Researcher: This site on a PadR family transcriptional regulator mixes lysines and arginines with tyrosines and exposed backbone. How should an antibody Fv balance charge, hydrogen bonding and shape against it?

The target is MSRSRLFSRPGASLTTSAFYILLSLSLQDRHGYDILKDVTLSSAGRVKVGPGTLYTTLKRLLDVGLIIEVEGRVDSERDDSRRRYYRLTGQGRAELAAELERMEHALKLARTRRARPAQ

The starting Fv is VH: EVQLQESGAELVRPGTSVKMSCKAAGYTFTDYDMGWVKQRPGHGLEWIGDIMTFVGEANYNEKFKGKATLTADTSSSTAYMQLSSLTSEDSALYYCARGLNGDAFGFEYWGQGTLVTVSA VL: DIVMTQSPASLSASVGETVTITCRASENIEDFLTWYQQKQGKSPQLLVYNADNLEEGVPSRFSGSGSGTQFSLKINSLQPEDFGSYYCQHMGDDTTTFGTGTKLEIK

The two are predicted to dock like this:
């Protein structure tokens, strides 16, 4: 049964924004703008998460428990006292791992199909 | 303490260009976007554009595409705006303003403004 | 393309009164709405971010509310230092739009 919308329901698959946010947090706890900067740099500018999309996605990820807010690794600077830091949860790590496995499987299929003589 | 110091007032002729600066201090320049805002008497606040300082990419209000050019120099922690093909409509006070960090939106710190007067 | 319309454009009030300024967006902007105060001859100052979060150092007599297309800034017990101009702002992914402004004058 081919139903592309079955994969857009909550928890079925990650949106591009959600995936890159979780991937960024898999390395370390980060505050919002640090996540945005990391996503832009790590994708070589191919994926840009706008500020509005970032904030909305963070709220949703918090609500479903894929990330949590933590007390930051704030230095002594007063500006940093208002930053919210986020951490990937165990549930978030599991969701990221499942998504990476789907991507690896798709890549493997593509390479197999490209290497095959026409049949 | 966060400070945004803008360049001084400019008196310029129509058809010319002007480049103004916004020097940032008291924070890591590449951790925040820098916005630019126009204010004319009777016209309120008008967003021109902002620049992602860490990569130097800018987003523009469509009205200002071709008029304004935003750049940033990370080595000097300075943002720049150039206005081209000046007309009397460009006479205004121009602010630079630093965006909020990631999970809140708005301009938290503002420069003092650069007054541009376009006069024949 | 989002239009941000404030009302009233001008308001006269006495010290101690409570006032409400409204901001309407031409389309749903969720809670991506910011309020600024600008005193005469000064740069704007952020009051409220994300519709209802008070900026650090802003007196608690200020409060923001609303979501979607209709937003309000309420000022309880006006003080002499509260007179000036007020602007709402939407910040989206690609664009930012300021409201038309509200001038709050002493009666």
């Amino acid at each position: 049964m081919s139903r592309s919308r079955l994969f857009s329901r909550p928890g079925a698959s990650l949106t591009t924004s959600a995936f890159y946010i979780l991937l960024s947090l898999s390395l370390q706890d980060r505050h919002g703008y640090d996540i945005l900067k990391d996503v832009t740099l790590s994708s070589a500018g191919r994926v840009k998460v706008g500020p509005g999309t970032l904030y909305t996605t963070l709220k949703r990820l918090l609500d479903v428990g894929l990330i949590i807010e933590v007390e930051g690794r704030v230095d002594s600077e007063r500006d940093d006292s208002r930053r919210r830091y986020y951490r990937l949860t165990g549930q978030g790590r599991a969701e990221l791992a499942a998504e990476l496995e789907r991507m690896e499987h798709a890549l493997k299929l593509a390479r197999t199909r490209r290497a095959r003589p026409a049949q | 303490e966060v400070q945004l110091q803008e360049s001084g007032a400019e008196l310029v002729r129509p058809g010319t260009s002007v480049k103004m600066s916004c020097k940032a201090a008291g924070y890591t320049f590449t951790d925040y976007d820098m916005g630019w805002v126009k204010q004319r008497p009777g016209h309120g606040l008008e967003w021109i554009g902002d620049i992602m300082t860490f990569v130097g990419e800018a987003n523009y209000n469509e009205k200002f595409k071709g008029k304004a050019t935003l750049t940033a120099d990370t080595s000097s922690s300075t943002a720049y705006m150039q206005l081209s093909s000046l007309t009397s409509e460009d006479s205004a006070l121009y602010y630079c303003a630093r965006g909020l960090n990631g999970d809140a939106f708005g301009f938290e710190y503002w420069g003092q403004g650069t007054l541009v007067t376009v006069s024949a | 393309d989002i239009v941000m319309t404030q009302s009233p454009a001008s308001l006269s009030a006495s010290v101690g009164e409570t006032v409400t300024i409204t901001c309407r967006a031409s389309e749903n902007i969720e809670d991506f709405l910011t309020w600024y105060q600008q005193k005469q001859g000064k740069s704007p100052q952020l009051l409220v971010y994300n519709a209802d979060n008070l900026e650090e150092g802003v007196p608690s007599r200020f409060s923001g509310s609303g979501s979607g297309t209709q937003f309000s800034l309420k000022i309880n017990s006006l003080q002499p230092e509260d007179f000036g101009s007020y602007y709402c702002q939407h910040m989206g992914d690609d664009t930012t739009t300021f409201g038309t402004g509200t001038k709050l004058e002493i009666k």

Modeller: All structures and binding outcomes here are computed, and none has been measured. Numbering is sequential along each chain. Binder residues carry HC or LC for heavy or light chain, and unprefixed residues are the target's.

Researcher: LC D31 forms a salt bridge with K59. Does LC D31→R improve binding?

Modeller: No, predicted binding is far worse, with no reliable placement on the target. Arginine probably turns attraction to K59 into repulsion.

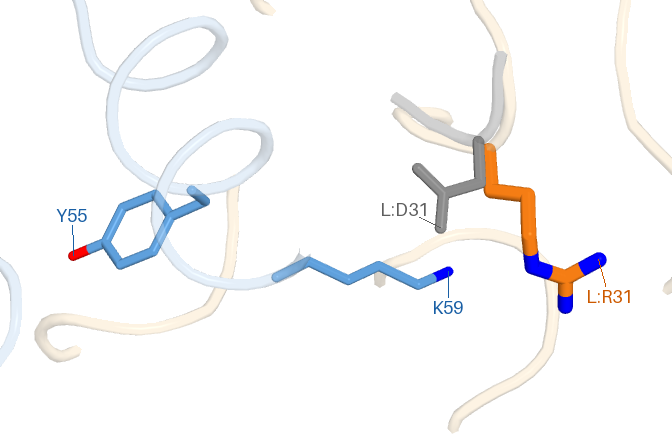
LC D31→R near target Y55 and K59, with the old side chain gray, the new one orange and target residues blue. Here and below, any dashes link polar atoms that lie close in one sampled model; a bond that most other predictions lack is treated as absent in the text.

Researcher: HC G102 grazes G32, Y33, P51 and L54. If I order HC G102→M, should I expect better or worse?

Modeller: Worse; predicted binding drops and the pose is uncertain. The space may be too tight for a long side chain.

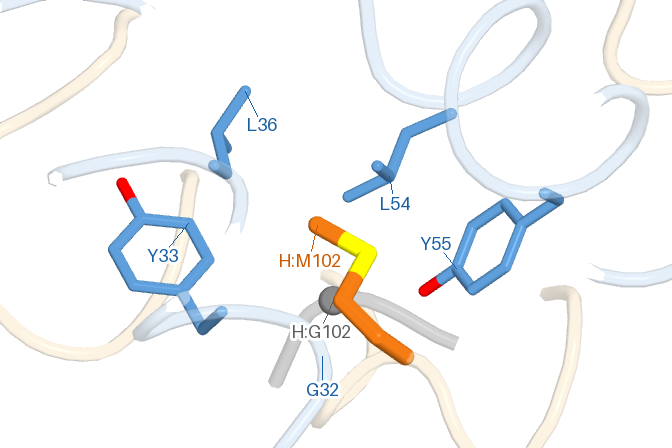
HC G102→M with target G32, Y33, L36, L54 and Y55.

Researcher: Characterise HC D33→L/HC R98→K/LC F32→Y. HC D33 hydrogen-bonds to Y33, HC R98 has no steady contact, and LC F32 rests against Y55 and T56.

Modeller: Predicted binding is greatly impaired, and no dependable pose emerges. Leucine cannot keep the Y33 bond, but any of the three edits could be responsible.

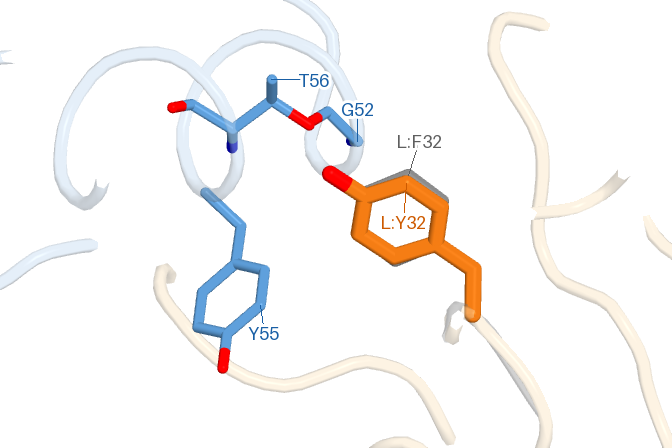
LC F32→Y, laid onto the earlier pose, with target G52, Y55 and T56.

Researcher: HC D103 lies against Y55, R84 and Y86, hydrogen-bonding to Y86. Does HC D103→N help?

Modeller: No, predicted binding stays about the same. Asparagine keeps the Y86 bond and R84 contact, suggesting the charge is dispensable in this pose. The starting Fv remains the working design.

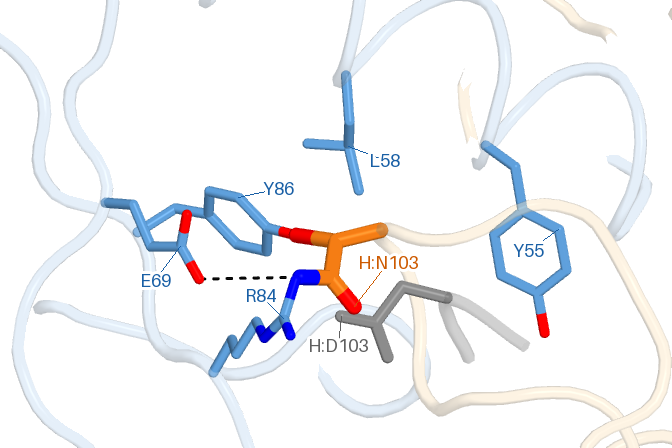
HC D103→N with target Y55, L58, R84 and Y86.

Researcher: Is HC D103→Y/HC F105→Y/LC D31→Y/LC G92→E a better or worse order? Besides the two aspartates, it replaces HC F105, against P51, G52 and Y55, and LC G92, which skims P51.

Modeller: Worse; modelled binding drops, without a trustworthy pose. Losing the K59 salt bridge or crowding the interface could explain it, though no edit is isolated.

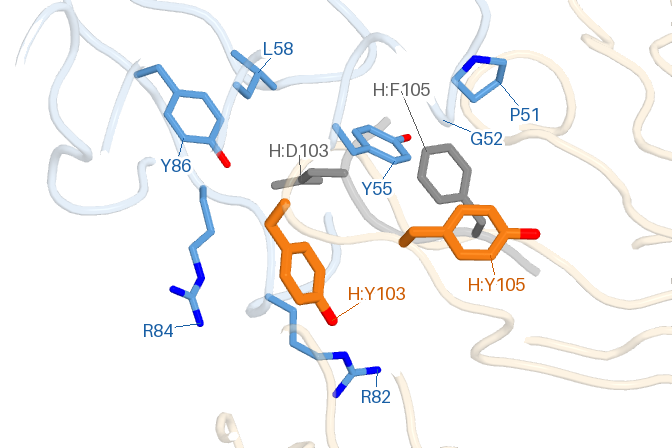
HC D103→Y/HC F105→Y with target P51, G52, Y55, R84 and Y86.

Researcher: How does HC Y32→H/HC G102→P/HC F105→Y fare? HC Y32 hydrogen-bonds to R83, and the other two sit as before.

Modeller: Predicted binding improves, making this the working design. The pose shifts: HC P102 nestles against G32, L54, Y55 and L58, HC Y105 hydrogen-bonds to R84, and HC H32 only brushes Y33. Compact, rigid proline may fit where methionine did not, but the edits share the credit.

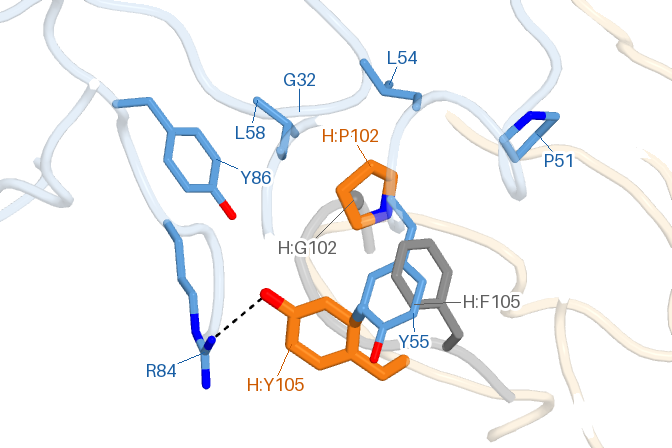
HC G102→P/HC F105→Y, with the old binder laid onto the new pose, near target G32, L54, Y55, L58 and R84.

Researcher: LC T96 has no lasting target contact. Does LC T96→Y strengthen binding?

Modeller: Yes, predicted binding goes up, and the working design takes the edit. Tyrosine lies against G52 and hydrogen-bonds to its backbone, which glycine leaves accessible and threonine is probably too short to reach. HC D103 also gains a bond to the Y33 backbone.

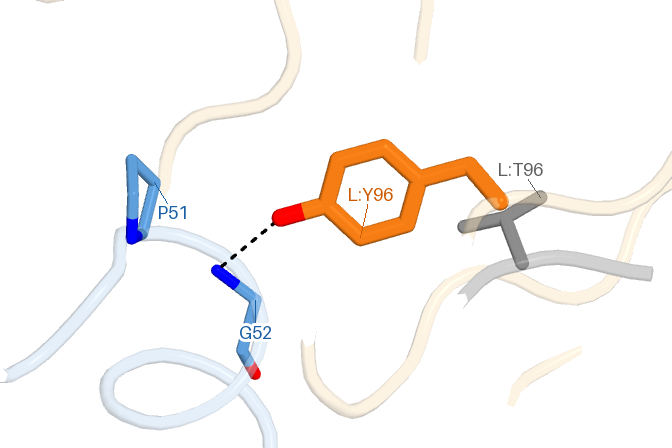
LC T96→Y with target P51 and G52.

Researcher: HC D33 now touches P51 as well as bonding to Y33. Would HC D33→H be better or worse?

Modeller: Worse; expected binding drops. Histidine keeps P51 but loses the Y33 bond, while HC M52 loses P51 and HC D103 its Y33 backbone bond. The ring seems to disturb its present neighbours.

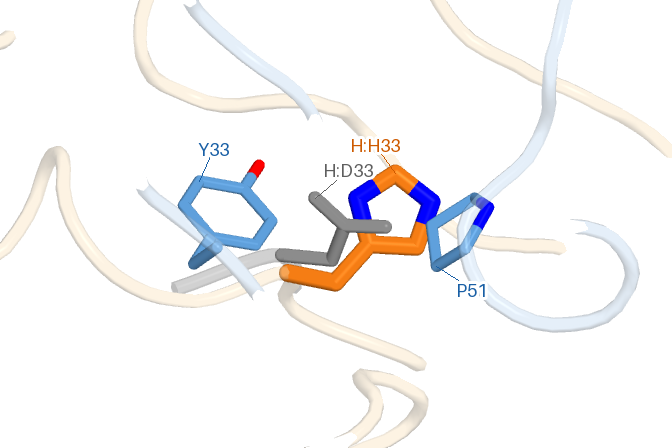
HC D33→H with target Y33 and P51.

Researcher: LC G92 lightly touches G52 and T56. What is the outcome of LC G92→P?

Modeller: Binding is predicted to be impaired. Proline makes no steady contact, HC M52 loses P51, and the bond from HC Y105 to R84 disappears. This loop may need a backbone shape that proline forbids.

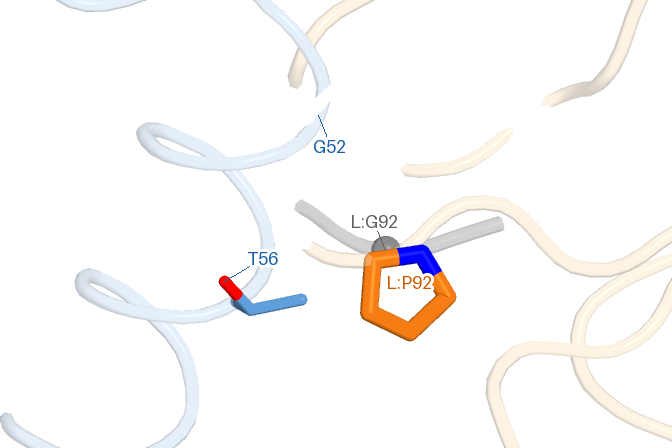
LC G92→P with target G52 and T56.

Researcher: Does HC V55→I/HC L100→M/HC Y105→F bind better? HC V55 grazes T40, HC L100 grazes P51, and HC Y105 contacts Y55 and R84.

Modeller: No, it is predicted to bind worse. Isoleucine adds nothing, methionine finds no steady partner, and phenylalanine keeps Y55 but loses R84. HC D103 also loses its Y33 backbone bond. Polar contacts vanish with nothing in return, which may explain the drop.

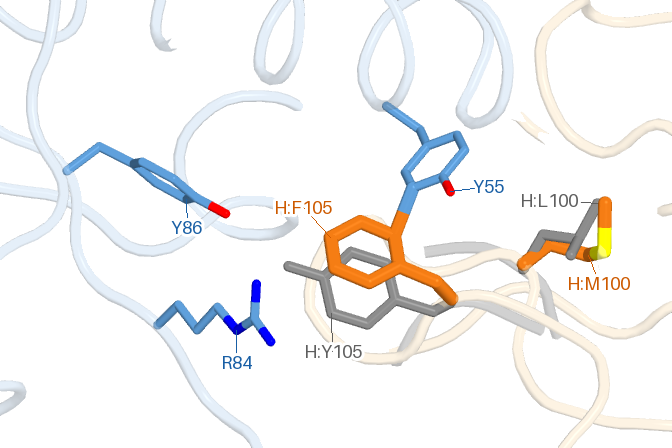
HC L100→M/HC Y105→F with target Y55, R84 and Y86.

Researcher: Should I expect better or worse from HC H32→Y/LC E30→D/LC F32→L/LC E55→L? HC H32 brushes Y33 and D79, and LC F32 meets Y55, T56 and K59. LC E30 forms salt bridges with R5 and R60, and LC E55 with R82.

Modeller: Far worse; predicted binding drops sharply. Those salt bridges all go, LC L32 keeps only T56, and HC Y32 makes only glancing contact. Shortening one acid, removing another and losing a ring plausibly add up.

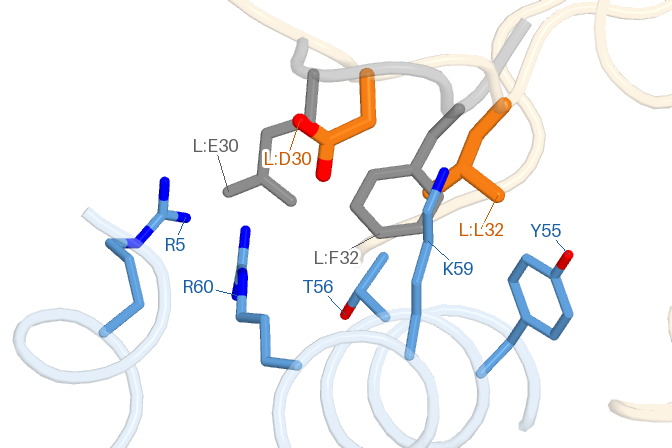
LC E30→D/LC F32→L with target R5, Y55, T56, K59 and R60.

Researcher: Characterise HC D31→N/LC G92→M/LC D94→N. HC D31 forms salt bridges with K37 and R83, LC G92 skims G52 and T56, and LC D94 hydrogen-bonds to T53.

Modeller: Modelled binding is impaired. HC N31 keeps only a hydrogen bond to K37, and LC M92 makes faint contacts. LC N94 adds backbone bonds to G52 and T53, but lost charge pairing may outweigh them.

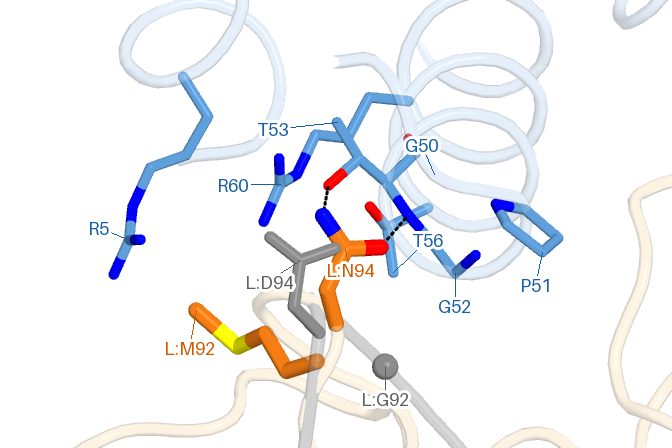
LC G92→M/LC D94→N with target R5, G50, G52, T53, T56 and R60.

Researcher: Does HC F54→N/HC D103→T/LC Y96→F help? HC F54 covers Y33, L36, K37 and T40. HC D103 now bonds to H31, R83 and the G32 and Y33 backbone, and LC Y96 to the G52 backbone.

Modeller: No, predicted binding is far worse, and the pose is unreliable. Removing a broad aromatic contact, a charge and a hydroxyl together probably costs too many anchors.

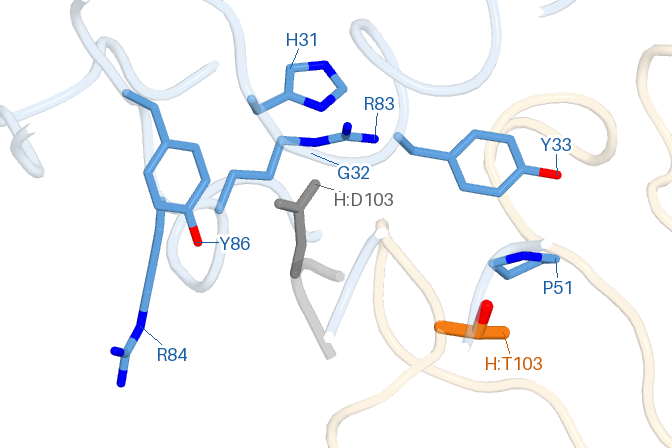
HC D103→T, laid onto the earlier pose, with target H31, G32, Y33 and R83.

Researcher: Is HC D33→H/HC L100→F/HC N101→L/HC Y105→G better or worse to order? HC D33 contacts Y33 and P51, HC L100 grazes P51, HC N101 touches Y33, and HC Y105 meets Y55 and R84.

Modeller: Better; predicted binding improves, so this becomes the working design. HC F100 lies against D79, R82 and R83, HC L101 against P51 and Y55, and HC H33 against P51. HC G105 only skims Y55, perhaps freeing room for leucine. The histidine edit hurt alone, so its neighbours either compensate or change its effect.

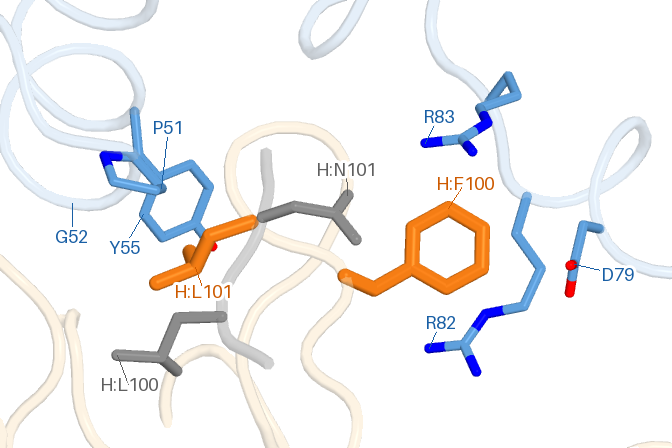
HC L100→F/HC N101→L, with the old binder laid onto the new pose, near target P51, Y55, D79, R82 and R83.

Researcher: Which design is best overall?

Modeller: This one, predicted to bind far better than the start, with moderate confidence in its interface. It carries HC Y32→H/HC D33→H/HC L100→F/HC N101→L/HC G102→P/HC F105→G/LC T96→Y.

Its sequence is VH: EVQLQESGAELVRPGTSVKMSCKAAGYTFTDHHMGWVKQRPGHGLEWIGDIMTFVGEANYNEKFKGKATLTADTSSSTAYMQLSSLTSEDSALYYCARGFLPDAGGFEYWGQGTLVTVSA VL: DIVMTQSPASLSASVGETVTITCRASENIEDFLTWYQQKQGKSPQLLVYNADNLEEGVPSRFSGSGSGTQFSLKINSLQPEDFGSYYCQHMGDDTYTFGTGTKLEIK

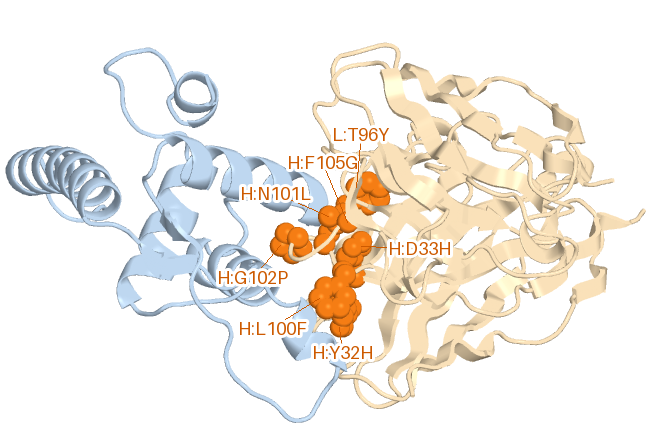
The final complex, with the target pale blue, the binder pale orange and side chains that differ from the start as orange spheres.

Researcher: What does this target want from a binder?

Modeller: The predictions favor a nonpolar centre, with compact HC P102 and HC L101 around Y55, and aromatic rings at HC F54, HC F100 and LC F32. They favor hydrogen bonds to exposed backbone from LC Y96, LC D94 and HC D103. Acids suit the basic rim: HC D31 for K37, HC E57 for K48, LC E30 for R60 and LC E55 for R82.

The clearest single-edit gain is tyrosine at LC 96; most other preferences are inferred from contacts and grouped edits. The predictions argue against positive charge at LC 31, a long side chain at HC 102, proline at LC 92, and stripping away rim acids or aromatic anchors.